A glutamate on a helix of the YueH-like protein from Bacillaceae was the hub of the site: the starting nanobody met it with a salt bridge, a hydrogen bond and nonpolar packing.

Target sequence: MKIRKNFLEGLEQKVYIYENKKEEFFLIAVPAIEWSYSFLYQDEEIQSKLLHSLMERVPLETAETLSSRIVQWTTEM

Starting nanobody: EVQLVESGGGLVQAGGSLRLSCAASGRTSSIISMGWFRQAPGKERTFVARIVLSIDATYYADSVKGRFTISRDNAKNTVYLQMNSLKPEDTAIYYCAALAIVDDEYVSYYWGQGTQVTVSS

The two are predicted to dock like this:
């Protein structure tokens, strides 16, 4: 499991990323906003799905940042 | 650094149209989204429209939905704001904005210098 940090306008958000390579999925948690999301390697349009889920909890610019960074980080793993 | 240059502002009669352009240069691969804000005299800068570049998702302020359209030129890191059915209330300085990754942990806005849009009745 990896922990990433995201800063927007001075606010730190820790993002916890669990990868299960055998089952081919990610589990993402951001405890500060009480949000989590899981997706399969083959799931399409992941950034859009993350963005719309995050928008239910945080302002649009935070949702844009987190959805973009999560896709970046899970692609690098 | 990211640099933004707006163009296309001017004077137009109510009911008319204008198209604003914003060209991005510098570290453009770090840009997450681009968009437009506006500031009327004596008021705070307010959101108009934005596009998330990787997925082409667009979002609009309620006051401009159905009249304004944001789009991008894939080849040139340029976004456009097509403004139709303009009203005197749309009169403002329009600012291009980019939300971009500054370093491994920081995300911030970059702003253009602004372009004046004046809608006469």
């Amino acid at each position: 499991m990896k922990i990433r940090k995201n800063f927007l306008e001075g606010l730190e958000q820790k993002v916890y990323i669990y990868e299960n390579k055998k089952e081919e999925f990610f589990l993402i948690a951001v405890p500060a906003i009480e949000w989590s999301y899981s997706f399969l390697y083959q799931d399409e349009e992941i950034q859009s799905k993350l963005l719309h889920s995050l928008m239910e909890r945080v302002p649009l610019e935070t949702a844009e940042t987190l959805s973009s960074r999560i896709v970046q980080w899970t692609t690098e793993m | 650094e990211v640099q933004l240059v707006e163009s296309g502002g001017g004077l137009v009669q109510a009911g008319g149209s204008l198209r604003l352009s914003c060209a991005a240069s510098g570290r453009t691969s770090s840009i997450i989204s681009m968009g437009w804000f506006r500031q009327a005299p004596g008021k705070e800068r307010t959101f108009v429209a934005r596009i998330v570049l990787s997925i082409d998702a667009t979002y609009y302020a309620d006051s401009v939905k159905g009249r304004f359209t944001i789009s991008r030129d894939n080849a040139k890191n340029t976004v456009y704001l097509q403004m139709n059915s303009l009203k005197p209330e749309d009169t403002a300085i329009y600012y291009c904005a980019a939300l971009a990754i500054v370093d491994d942990e920081y995300v911030s806005y970059y702003w253009g210098q602004g372009t004046q849009v004046t809608v006469s009745s």

All structures described here were predicted, and every effect on binding was inferred from scoring those models rather than measured. Residues are numbered sequentially along each chain, not by an antibody scheme.

That glutamate, E64, was surrounded by binder residues I32 and S33 of CDR1 and R50 and V52 of CDR2. CDR2 also reached the target's helical stretch from Q47 to M55, while CDR3 touched E61, T65 and R69 and paired its backbone with a target strand at F7.

## Candidate 1: D104P

In CDR3, D104 made a backbone hydrogen bond to the target's R69. Replacing it with proline was predicted to weaken binding, so the starting sequence remained the working design. The variant could not be placed reliably on the target. Proline restricts the backbone and has no amide hydrogen, which may have disturbed this part of the loop.

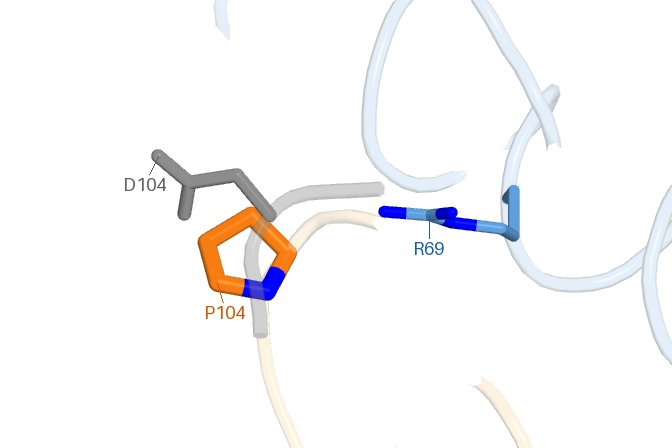
D104P near target R69, with the old side chain in gray, the new one in orange and the target residue in blue. These views use one predicted model apiece and draw its polar contacts as dashes; the text follows the consensus of the predictions, so the two can differ.

## Candidate 2: Y59R

This mutation put arginine in place of a CDR2 tyrosine that rested against target L51, M55 and L60. Predicted affinity was far lower, and the tyrosine stayed. No trustworthy complex emerged, but a charged, flexible side chain was probably a poor substitute for a ring on so nonpolar a surface.

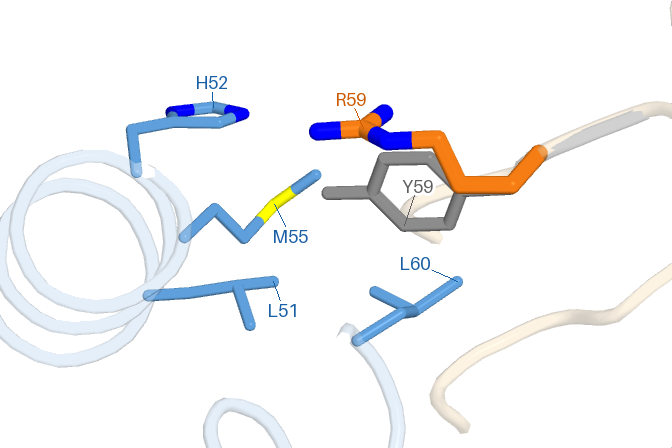
Y59R laid onto the earlier design's pose, with target L51, H52, M55 and L60.

## Candidate 3: L99Q

L99 of CDR3, which lay against the target's E61, became glutamine. The candidate was expected to be a much weaker binder and was dropped. Its placement was uncertain. Since glutamine is close to leucine in size, the likelier problem was its polar amide or its different shape.

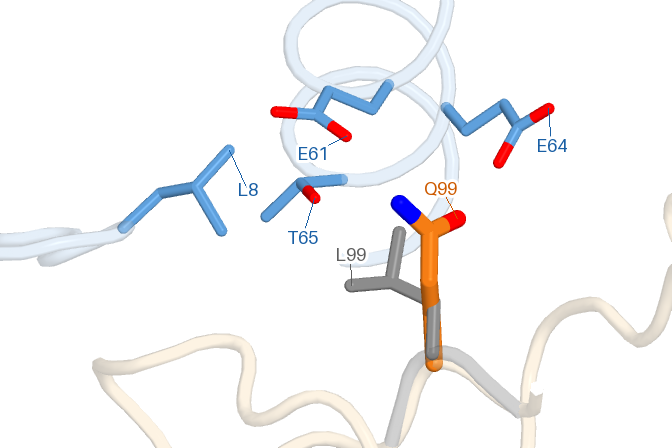
L99Q superimposed on the earlier design's pose, beside target L8, E61, E64 and T65.

## Candidate 4: A57F

A57 in CDR2 had no consistent contact with the target. Exchanging it for phenylalanine was predicted to strengthen binding, and A57F entered the working design. The ring settled against target L51, H52 and M55, apparently covering a largely nonpolar helical patch that alanine's methyl group was too short to reach.

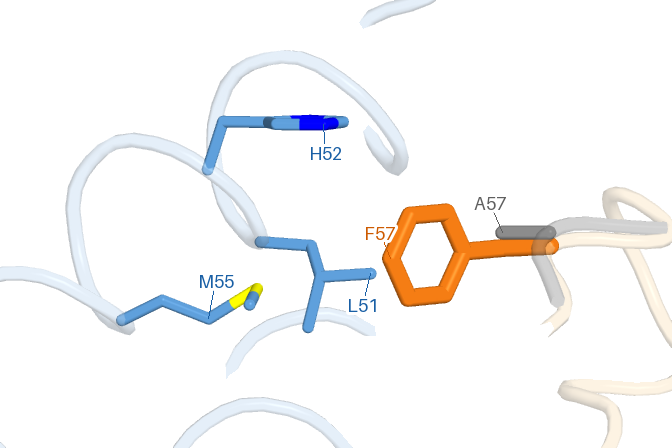
A57F with target L51, H52 and M55.

## Candidate 5: E105P

Proline replaced E105, a CDR3 residue that touched target K5 and F7 and shared a backbone hydrogen bond with F7. Predicted affinity was higher, and the mutation was carried forward with A57F.

P105 kept those contacts and gained a backbone hydrogen bond to target R69, while the binder's D104 lost its own. Proline may have held the loop in a shape suited to the target strand. The contrast with D104P suggested that the value of a rigid residue depended on its exact position.

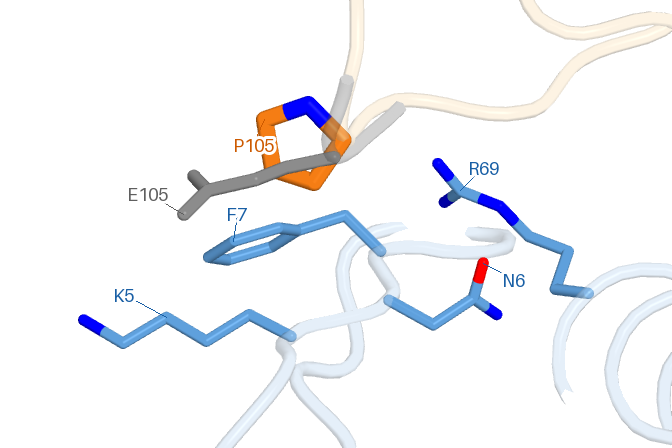
E105P with target K5, N6, F7 and R69.

## Candidate 6: P105Y

The new proline, in contact with target K5, F7 and R69, was next changed to tyrosine. This candidate was inferior by the score, and P105 was retained.

Tyrosine preserved the K5 and F7 contacts, but the backbone bond to R69 returned to the binder's D104, which lost a salt bridge to that arginine. Binder I32 also lost contact with target T65. Glutamate and tyrosine both fell short of proline despite touching the same strand residues, which pointed to backbone shape as the likely cause.

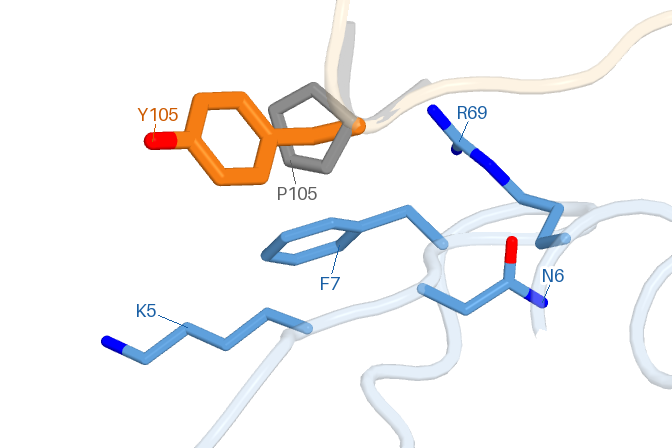
P105Y alongside target K5, N6, F7 and R69.

## Candidate 7: Y106I

Y106 in CDR3 leaned on the target's F7 and was mutated to isoleucine. The change was predicted to be harmless but offered no gain, so tyrosine stayed. Isoleucine only grazed F7, suggesting that close packing by this side chain contributed little.

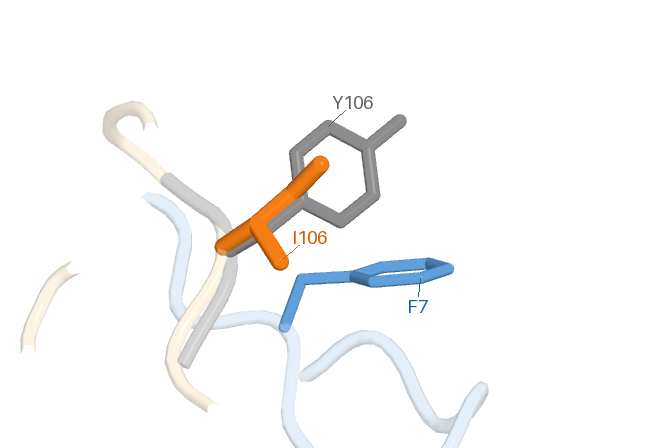
Y106I next to target F7.

## Candidate 8: F57P

In CDR2, proline took the place of the phenylalanine lying across target L51, H52 and M55. The variant was expected to be a weaker binder and was set aside. P57 merely brushed L51. Loss of the ring's packing was the simplest explanation, though backbone strain could have added to it.

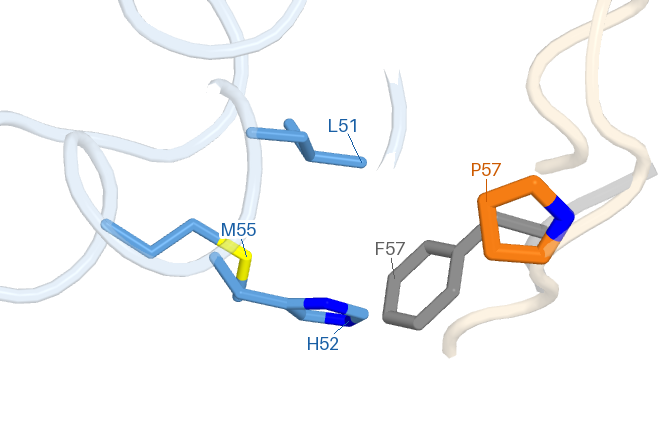
F57P beside target L51, H52 and M55.

## Candidate 9: F57S

The same phenylalanine, with its contacts to target L51, H52 and M55, was then swapped for serine. Predicted affinity was lower, and F57 remained. Serine made no lasting contact with the target. Alanine, proline and serine had now all trailed phenylalanine, consistent with a need for enough bulk to reach the helix.

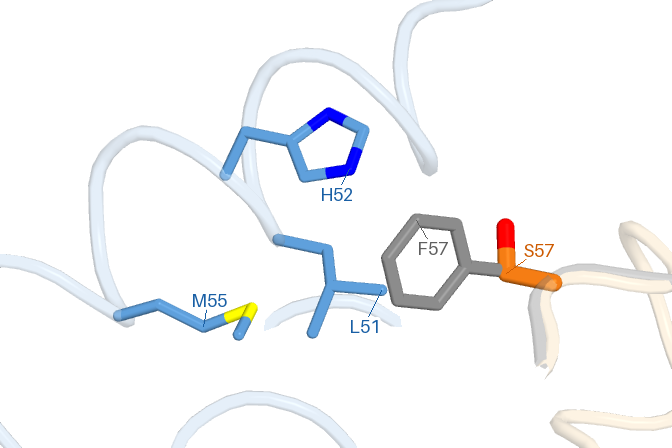
F57S with target L51, H52 and M55.

## Candidate 10: V107I

V107 of CDR3 paired its backbone with target F7 and packed against L8 and T65. Isoleucine, larger by one carbon, was predicted to be helpful and joined A57F and E105P in the working design.

I107 kept valine's contacts, reached target N6 and R69, and added a backbone hydrogen bond with E9. Elsewhere, binder S108 gained a hydrogen bond to E9 and L99 gained packing against T65, while P105 gave up its K5 contact and its bond to R69. Isoleucine probably filled the space between strand and helix more fully while keeping the beta-branching that favors an extended backbone.

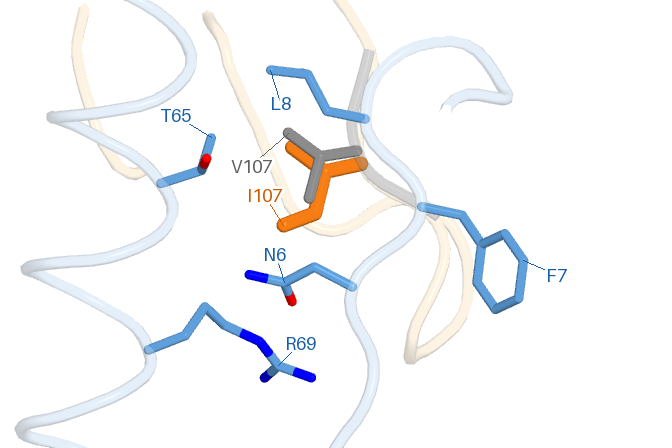
V107I among target N6, F7, L8, T65 and R69.

## Candidate 11: S30G

S30 in CDR1, which had no stable partner on the target, became glycine. Predicted affinity was essentially unchanged, and the working design kept serine. Glycine did not engage the target either. The hydrogen bond from binder S108 to target E9 disappeared, a change that local contacts did not explain.

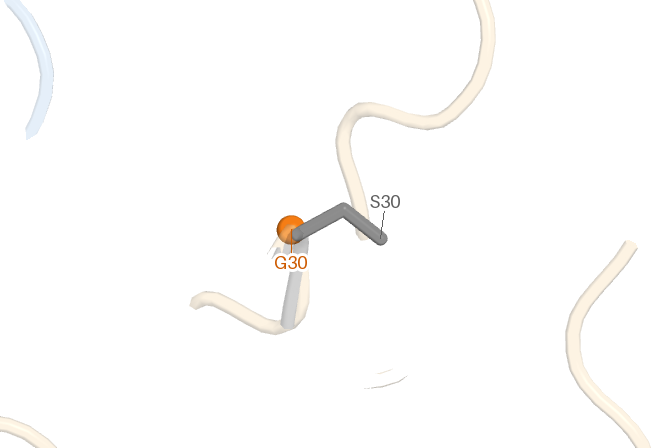
S30G, with no target residue near enough to be drawn.

## Candidate 12: I107F

Phenylalanine was substituted for I107, which sat among target N6, L8, T65 and R69 and bonded to the backbone of F7 and E9. The mutation was predicted to weaken binding greatly and was discarded. No reliable bound arrangement was found; the rigid ring may have been too large for the space between strand and helix.

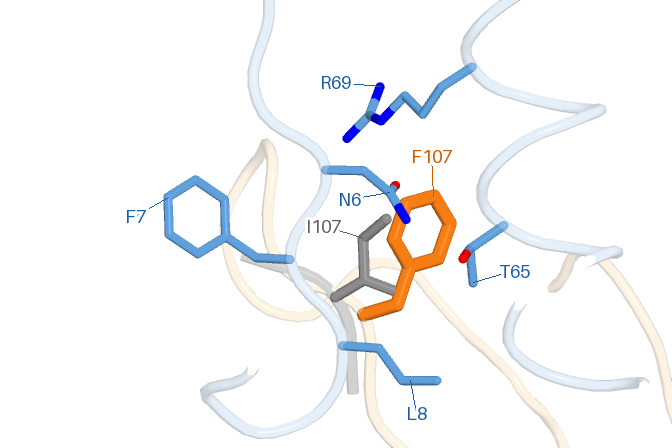
I107F with target N6, F7, L8, T65 and R69.

## Candidate 13: L99R

L99, by now touching both E61 and T65 of the target, was changed to arginine. The result was far inferior by the score, so leucine stayed. Although arginine could in principle pair with E61, the model was too uncertain to show contacts. Taken with L99Q, this suggested that the position needed compact, nonpolar packing even beside an acidic residue.

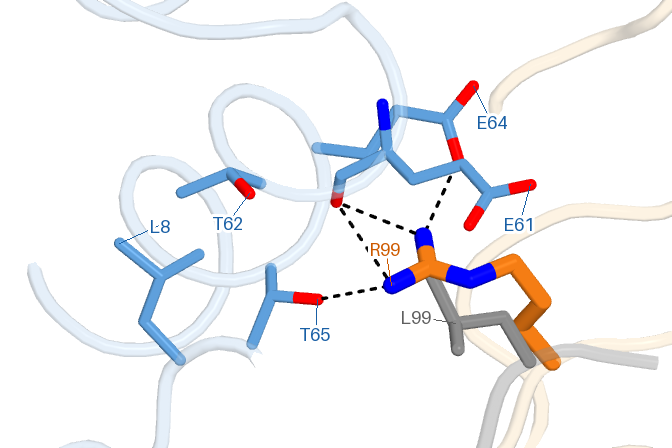
L99R near target L8, E61, T62, E64 and T65.

## Candidate 14: I32Q

In CDR1, I32 lay along target E64, T65 and S68. Glutamine here was predicted to be very harmful and was not adopted. The complex could not be modelled with confidence. Isoleucine had probably packed against the carbon portions of these polar residues, a fit that a flexible amide side chain might not reproduce.

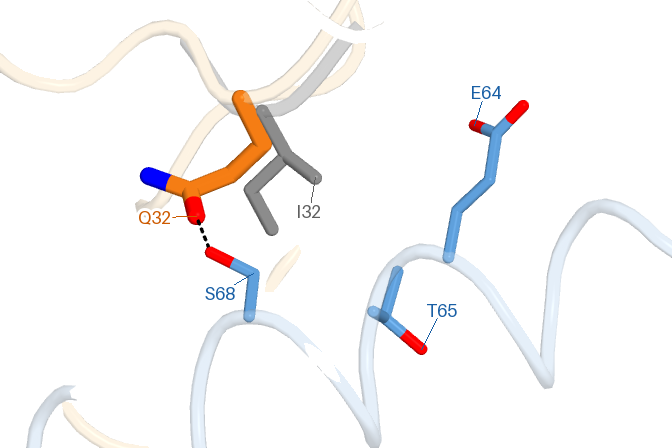
I32Q with target E64, T65 and S68.

## Candidate 15: R50K

Lysine replaced R50, the CDR2 arginine that packed against target E64 and formed a salt bridge with it. The two designs were about level by the score, and R50 was kept. K50 preserved both interactions and added a salt bridge to target E61. Either positive side chain appeared adequate, and the extra pairing brought no evident benefit.

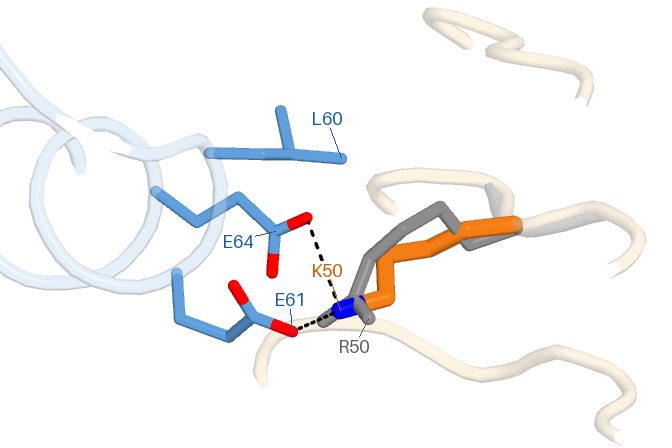
R50K beside target L60, E61 and E64.

## Candidate 16: I107Y

Tyrosine was tried in place of I107, between the target's strand residues N6 and L8 and its helical T65 and R69. This candidate was expected to be a far weaker binder, leaving the working design unchanged. Its contacts could not be established. As with phenylalanine, an aromatic ring probably crowded the space and hindered backbone pairing.

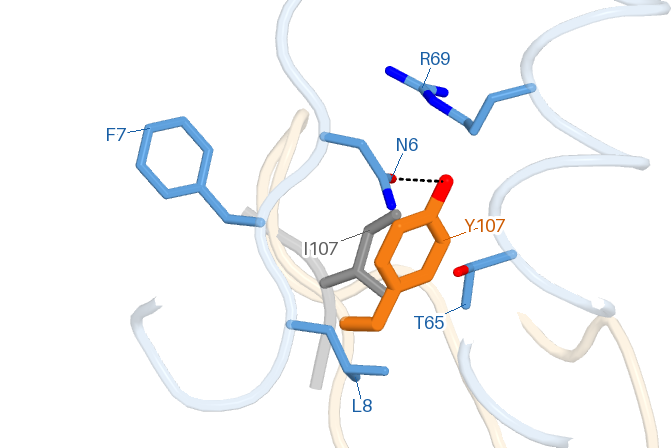
I107Y among target N6, F7, L8, T65 and R69.

## Candidate 17: I107M

Methionine, nonpolar but unbranched, replaced the same isoleucine against target N6, L8, T65 and R69. Predicted affinity was much lower, and I107 stayed. Again there was no dependable model of the complex. Ring bulk could not account for this result, but valine and isoleucine shared a compact, beta-branched shape that methionine and both aromatics lacked, making shape the likely requirement.

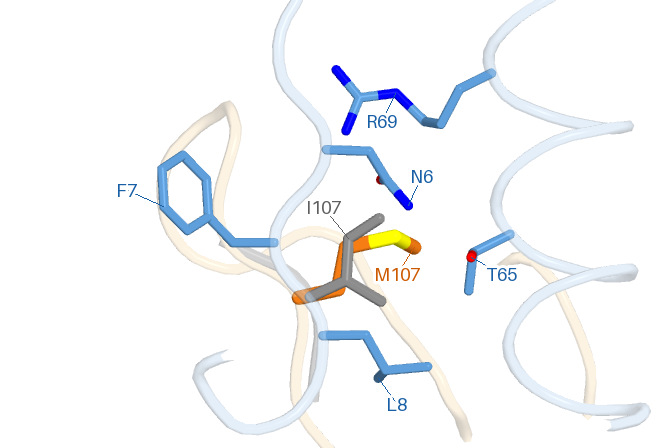
I107M alongside target N6, F7, L8, T65 and R69.

## The final design

The best design overall carried A57F, E105P and V107I. It was expected to be a far stronger binder than the starting nanobody, although its interface was predicted with only moderate confidence.

Final sequence: EVQLVESGGGLVQAGGSLRLSCAASGRTSSIISMGWFRQAPGKERTFVARIVLSIDFTYYADSVKGRFTISRDNAKNTVYLQMNSLKPEDTAIYYCAALAIVDDPYISYYWGQGTQVTVSS

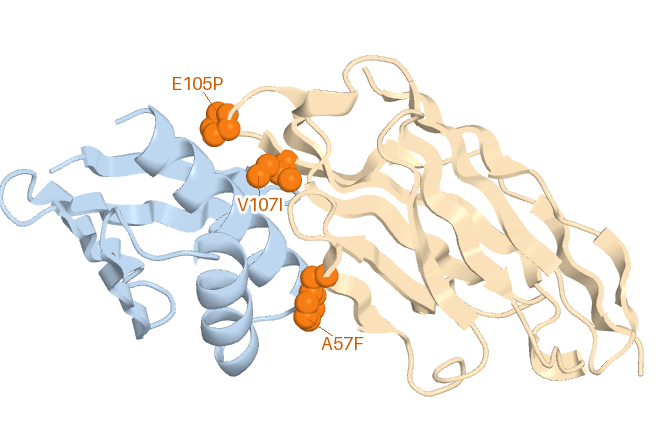
The whole final complex, with the target in pale blue, the binder in pale orange and the side chains that differ from the start as orange spheres.

## What the predictions favored

Along the target strand, the predictions favored a CDR3 that paired its backbone with F7 and E9, with proline at binder position 105 and a beta-branched residue, preferably isoleucine, at 107. On the target's helices, they favored phenylalanine at binder position 57 over L51, H52 and M55, and tyrosine at 59, which ended against L60 and E64. Binder I32 and L99 appeared to need aliphatic side chains despite their polar neighbors, while either arginine or lysine at 50 served as the partner for target E64.

The binder mutations to avoid, by these predictions, were glutamine at 32, glutamine or arginine at 99, arginine at 59, and aromatics or methionine at 107. Small residues at 57, proline at 104 and tyrosine at 105 were also disfavored, though less severely. Positions 30 and 106 each tolerated the one substitution tried.